Target, translation initiation factor 2 from Sporosarcina (possibly a single domain): MGDNSKKNNPSNETQIAKLVLLGEAIGLFGQAITTLAAYLALEAEEEEVNTNSQMQAQIDFLLSEMDQLRR

Starting binder, a 92-residue minibinder: SPSMAEILREMAKTPEGQRTIIHMNFQINAAKLLHKIERLQRVLKNAPEELRRSARERKAETEALLQEPSVSREAIIKLLELKAQVIALILQ

Co-folded model of the target and the binder:
């Protein structure tokens, strides 16, 4: 009872909104990590193959974002 | 005319173009996080002040990342930390 006394008693609408935001925020982690990998590959300059692979992933993300804007 | 895919592939042939593509994707990531924080603030309108303050702080930090003139390792790591902090705030 005491630990649950601080628990919000939100409406179903609020709980659904939180779950949507959570799913969206988790979904963006992968892209941010891939962006870090691309930056590190560029910074290293030692492996052309790794740099090309990481840049293709960045291009694919950018193309996907631009396609969403056109729809 | 060349497709966007062809334009981006040509840009990626130089280190300067590669940095530009990475910076654009960093900015998209930060802007999407900012938008989610703004939606979270609306969800938290009637929440305790501690939670509302935390959301304001994460918003200001995210806005600062969008103002960075170039991408850096430290900026990308900060963005990942901010995403984790926002997820933790949602779970509260």

The site was helical and largely hydrophobic. Binder helix 4 lay along the target from K18 to E43, helix 1 covered target I59, L62 and L63, and helix 2 spanned both regions, forming salt bridges with target E24 and E65.

All structures and all effects of sequence changes were inferred from computation, not measured. Each variant was compared with the reference, the best design up to that point, beginning with the starting binder.

## Variant 1: L80M + I87W

The predicted outcome of L80M + I87W was a less stable complex. In helix 4, L80 had rested on target F29, A32 and I33, and I87 on target L22, A25, I26 and F29. The variant had no reliable pose. Tryptophan may have been too bulky for the snug space at 87, though the edits were not separated.

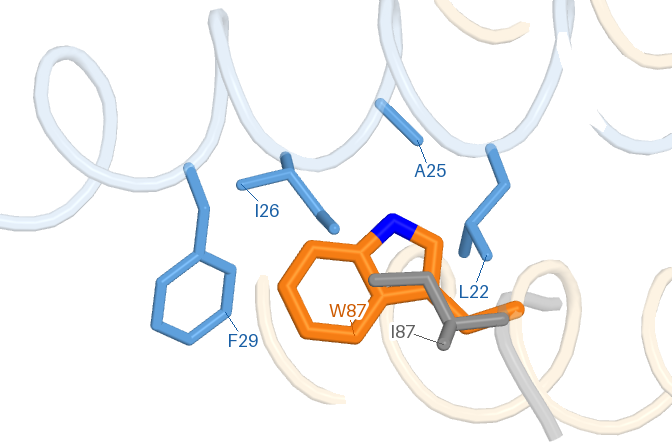
I87W beside target L22, A25, I26 and F29, with the old side chain gray, the new one orange and target residues blue. Dashes in these pictures mark polar contacts in a single prediction; the description keeps to bonds found in a majority of the models.

## Variant 2: R39K + I90K

The bottom line on R39K + I90K was poorer predicted binding. Binder R39 had touched target L21 and paired with target E24, while I90 lay against target K18, L21 and L22. No dependable pose emerged. Since R39K preserved its charge, the likelier culprit was the new charge against leucines at 90.

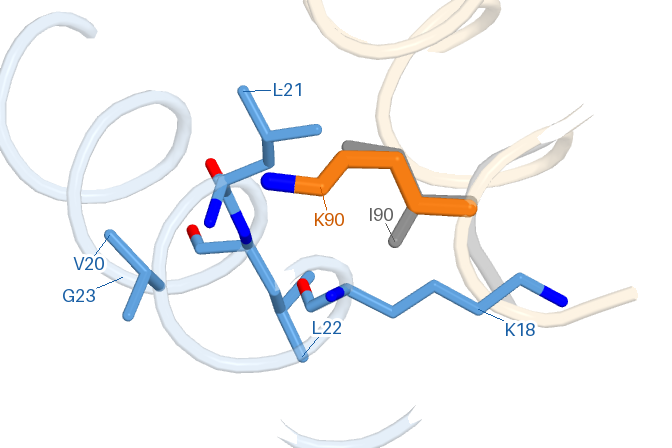
I90K, laid onto the earlier pose, near target K18, L21 and L22.

## Variant 3: M24V + N25R

As a variant of the reference, M24V + N25R was predicted to be a weaker binder. In helix 2, M24 had contacted target L62, and N25 had hydrogen-bonded to target Q58, including its backbone. The new pose was uncertain, but valine has less reach than methionine, and arginine may have been too long to reproduce those bonds.

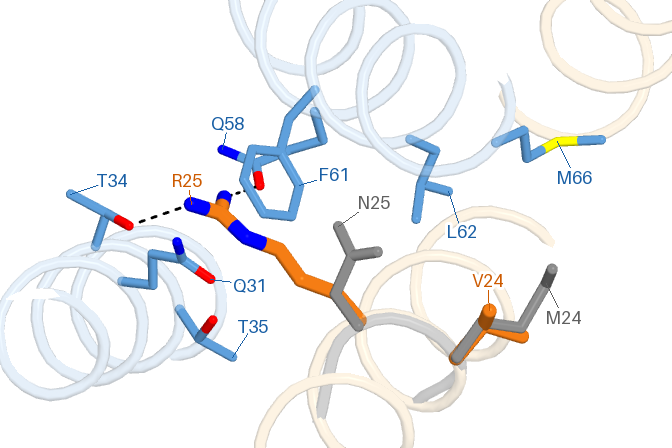
M24V + N25R near target Q58, F61 and L62.

## Variant 4: L8H + N29R

L8H + N29R greatly weakened predicted binding. Binder L8 had nestled among target I59, L62 and L63, and N29 had sat against target A32. The variant could not be placed with confidence. A polar ring in a hydrophobic cluster and a long charged side chain in a tight space were both plausible causes.

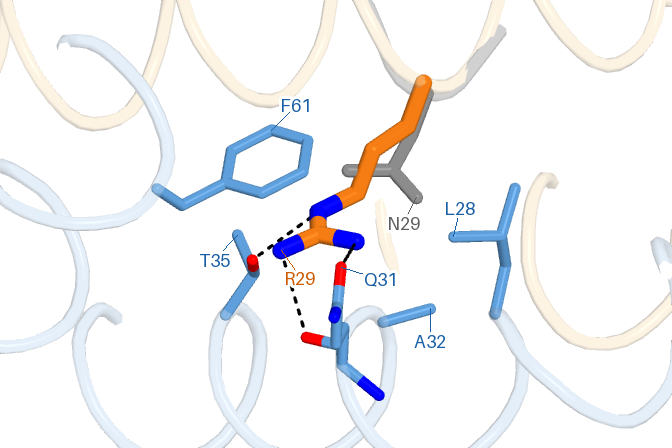
N29R near target L28, Q31, A32, T35 and F61.

## Variant 5: N25W + L44D

The computed outcome of N25W + L44D was a destabilized complex, again without a trustworthy pose. Binder L44 had only grazed target K18, whereas N25 had bonded to target Q58 and lain against F61 and L62. Tryptophan probably could not replace that compact amide, although aspartate might also have disturbed helix 2.

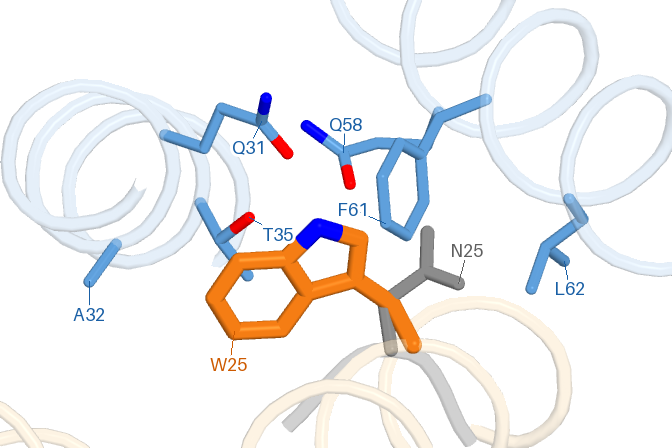
N25W near target Q58, F61 and L62.

## Variant 6: H35R + K83I

For H35R + K83I, the bottom line was greatly improved predicted binding. Binder position 35 made no consistent contact before or after. K83 had lain against target L28, F29 and A32, and isoleucine kept L28 and F29 without bringing a charge into that hydrophobic patch. This probably explained the gain, though the edit was not isolated. Elsewhere, binder A12 reached target M55 and binder R19 paired with target E45. Both edits were carried into the new reference.

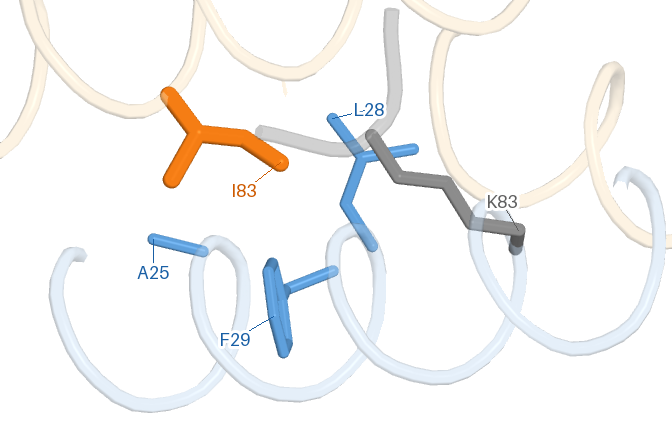
K83I beside target A25, L28 and F29, with the old binder laid onto the new pose.

## Variant 7: K36W + R73K

K36W + R73K was predicted to be about as effective a binder as the reference. Binder K36, by now against target G27, L28 and Q31, gave way to a tryptophan that covered target L21, A25 and L28 and hydrogen-bonded to the L21 backbone. K73 preserved arginine's salt bridge with target E43. The new contacts brought no net gain, and neither edit was kept.

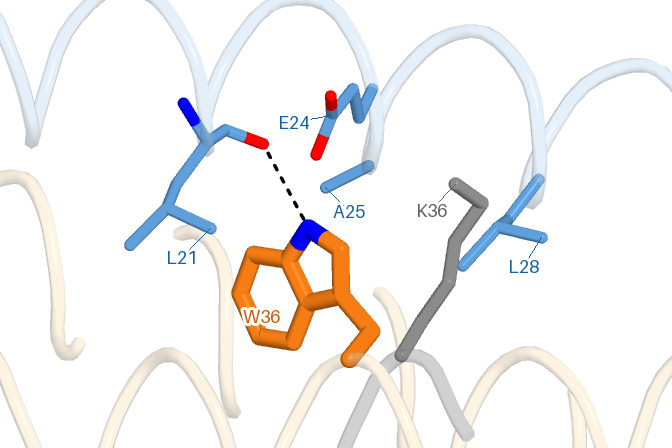
K36W beside target L21, E24, A25 and L28, with the old binder laid onto the new pose.

## Variant 8: F26H + S70G

F26H + S70G weakened binding in the prediction. Binder F26 had touched target A38, Y39 and L42, and the smaller, more polar histidine lost L42. In the loop, glycine gave up serine's faint contact with target Y39. Reduced hydrophobic cover or a looser loop could have been responsible.

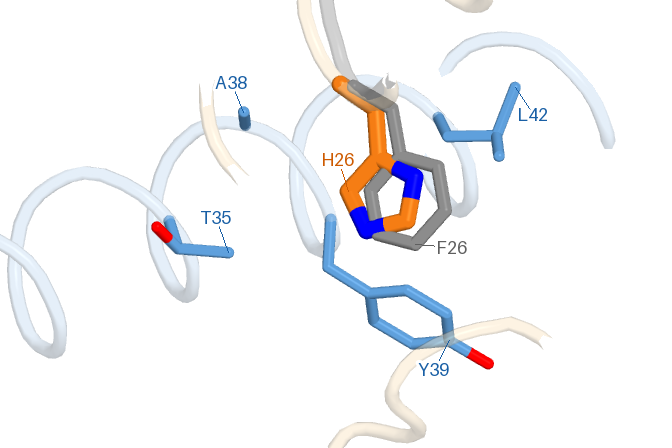
F26H beside target T35, A38, Y39 and L42.

## Variant 9: A31R + K36I

The modelled outcome of A31R + K36I was a more stable complex. Binder position 31 had no lasting target contact in either form. Position 36 moved from target G27, L28 and Q31 to E24 and A25, where a compact hydrophobic side chain plausibly fitted better than flexible lysine. Binder R19 also traded its salt bridge for a hydrogen bond to target Y39. Credit could not be divided between the edits, and both entered the reference.

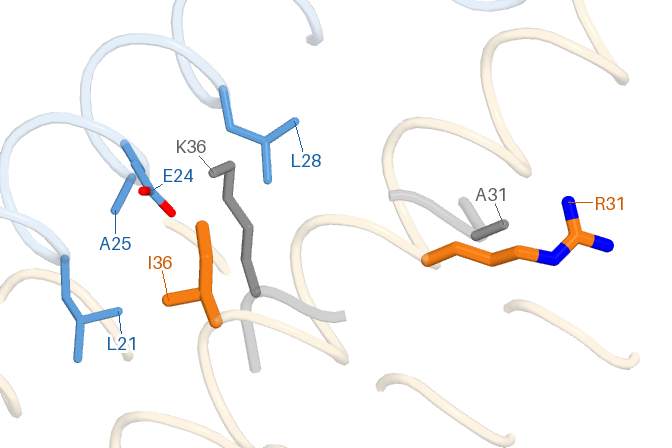
A31R + K36I with target L21, E24, A25 and L28, the old binder laid onto the new pose.

## Variant 10: L8F + I36K

The bottom line on L8F + I36K was a drop in predicted binding. Binder F8 kept leucine's partners and added target M66, while the restored K36 left target E24 and A25 for its earlier location. The result supported isoleucine at 36, although the larger ring at 8 might also have cost something, as binder M4 lost target L63.

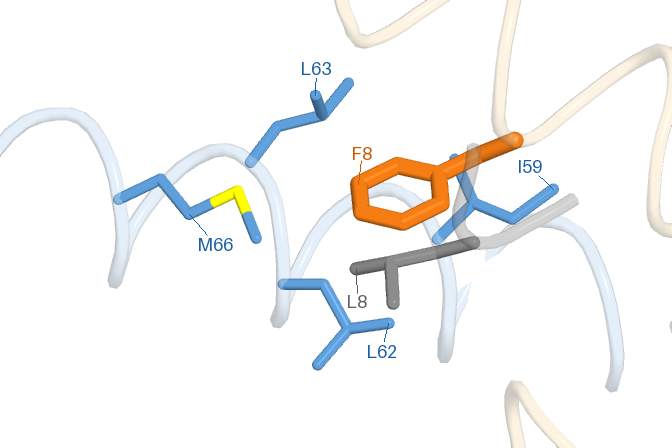
L8F among target I59, L62, L63 and M66, with the old binder laid onto the new pose.

## Variant 11: V71P + I83R

Relative to the reference, V71P + I83R was expected to be a much weaker binder. Proline retained little of loop residue V71's contact with target Y39. R83 still touched target L28 and F29 and added a hydrogen bond to the target A25 backbone, but it returned a charge to the hydrophobic patch. That burial probably outweighed the bond, with proline possibly adding to the loss.

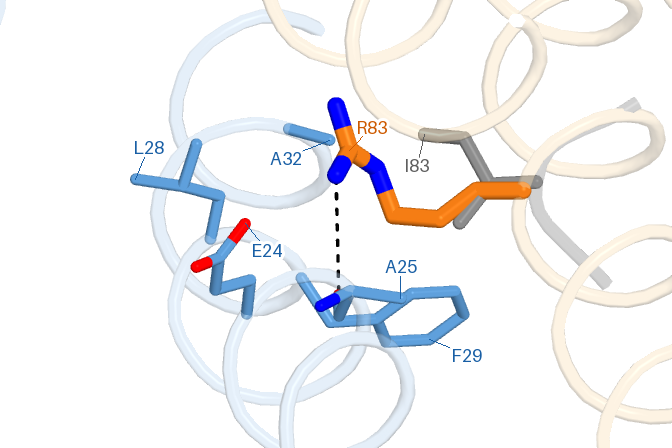
I83R beside target E24, A25, L28, F29 and A32.

## Variant 12: R39K + L80P

R39K + L80P left predicted binding essentially unchanged. Binder K39 maintained the salt bridge with target E24, and P80 kept leucine's contacts with target F29, A32 and I33. Proline usually strains a helix, so this tolerance deserved caution. The result also pointed to I90K as the trouble in variant 2. The reference stood.

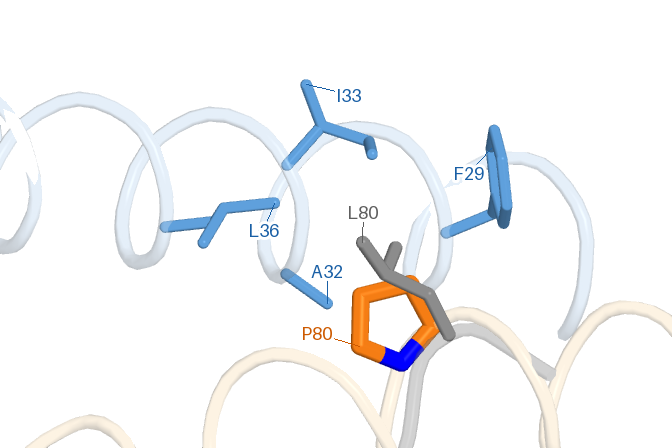
L80P beside target F29, A32, I33 and L36.

## Variant 13: N29F + I90K

The predicted outcome of N29F + I90K was a greatly destabilized complex. In the reference, binder N29 touched target L28 and hydrogen-bonded to target T35. Phenylalanine lost that bond while spreading across target L28, Q31, A32, T35 and F61. K90 lost isoleucine's contact with target K18 and bonded to the target L21 backbone, still beside the leucines. Crowding at 29 and a poorly solvated charge at 90 could both have contributed.

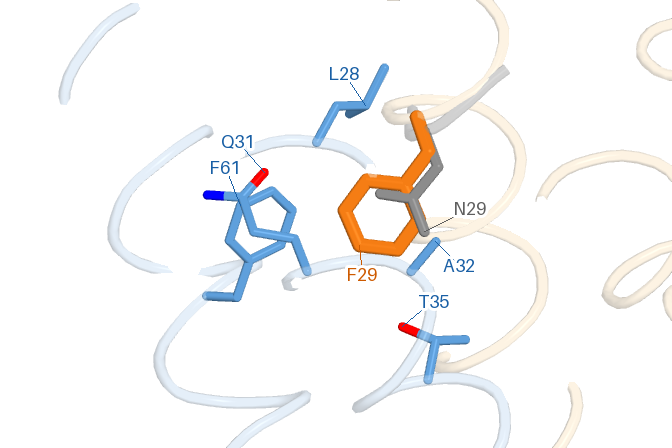
N29F among target L28, Q31, A32, T35 and F61.

## Variant 14: K32Y + L80Q

The bottom line on K32Y + L80Q was that predicted binding was about the same. Binder Y32 exchanged lysine's salt bridge with target E65 for a hydrogen bond to target E24. Q80 lost target F29 but reached L36 and bonded to the A32 backbone. The new interactions may have offset the losses, and neither edit was retained.

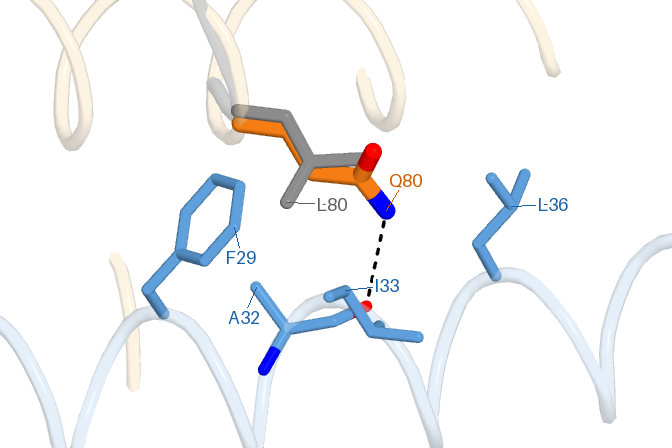
L80Q beside target F29, A32, I33 and L36.

## Variant 15: I22L + R73E

As a variant of the reference, I22L + R73E was a comparable binder by prediction. Binder L22 stayed on target A38, Y39 and M55, swapping L42 for Q58. E73 lost the salt bridge with target E43 but still lay against target Y39 and L40, suggesting that the charge pair mattered little. The reference was unchanged.

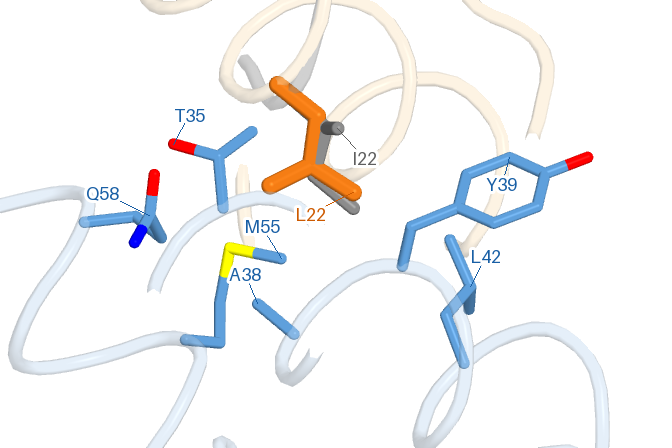
I22L near target A38, Y39, L42, M55 and Q58.

## Variant 16: F26N + L91W

F26N + L91W weakened computed binding. Binder position 26 was marginal here, brushing target T35 as phenylalanine and target Y39 and L42 as asparagine. W91, like leucine, touched only target L22. These contacts did not explain the loss, although nearby binder Q18, R19 and I22 also lost interactions, hinting at a shift in helix 2.

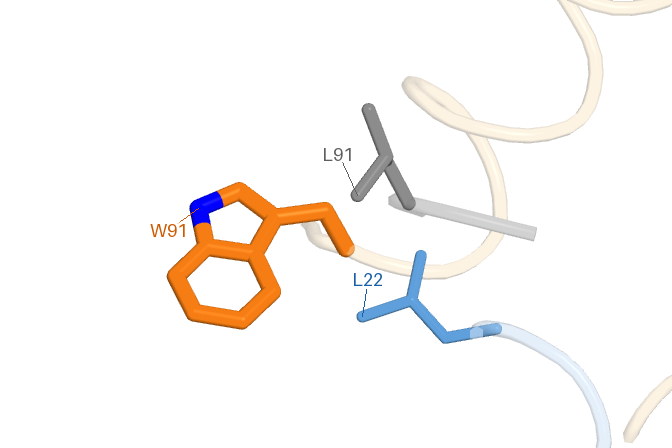
L91W beside target L22.

## Variant 17: K32R + R73M

The predicted outcome of K32R + R73M was a complex of about the same stability. Binder R32 preserved both the contact with target L28 and the salt bridge with target E65. M73 kept target Y39 but lost L40 and the E43 salt bridge, which again appeared dispensable. Neither edit was adopted.

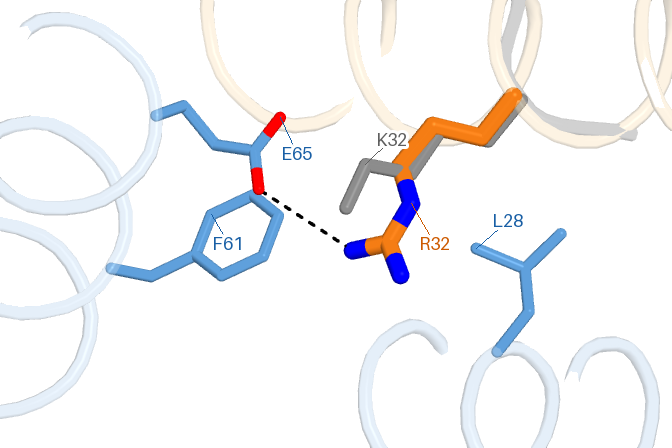
K32R beside target L28, F61 and E65.

## The final design

The best design was variant 9, carrying A31R + H35R + K36I + K83I. Its interface was modelled with confidence, and its predicted binding was far better than the starting binder's.

Final sequence: SPSMAEILREMAKTPEGQRTIIHMNFQINARKLLRIIERLQRVLKNAPEELRRSARERKAETEALLQEPSVSREAIIKLLELIAQVIALILQ

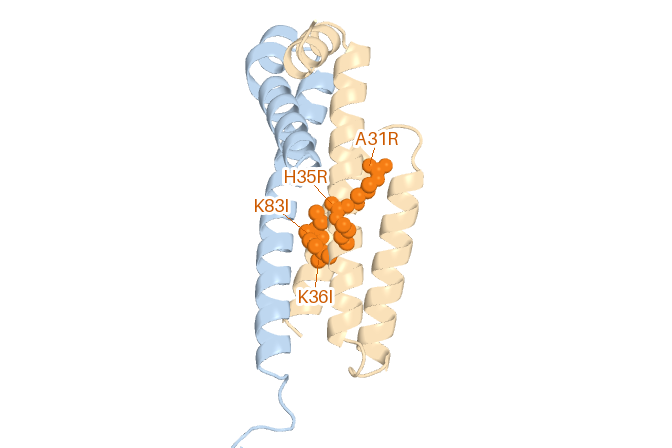
The final complex, with the target pale blue, the binder pale orange and side chains that differ from the start as orange spheres.

## What the predictions favored

The predictions favored aliphatic side chains along the target's hydrophobic stripe: binder I83 on target L28 and F29, I36 on E24 and A25, and I87 and I90 on the stretch from K18 to I26. On the other side, they favored keeping binder L8 against target I59, L62 and L63, with isoleucine or leucine at 22 against target Y39 and M55. Small amides suited binder positions 25 and 29, hydrogen-bonding to target Q58 and T35.

Binder positions 32, 73 and 80 were permissive, and either lysine or arginine served at 39 opposite target E24. The arginines at 31 and 35 had no direct role at the interface.

The changes to avoid were a positive charge at binder 83 or 90, a return to lysine at 36, large residues at 25 or 29, and probably tryptophan at 87 or a smaller polar residue at 26. Because edits always came in pairs, these preferences remained inferences. Across the variants, keeping charge off the hydrophobic surface appeared to matter more than adding contacts.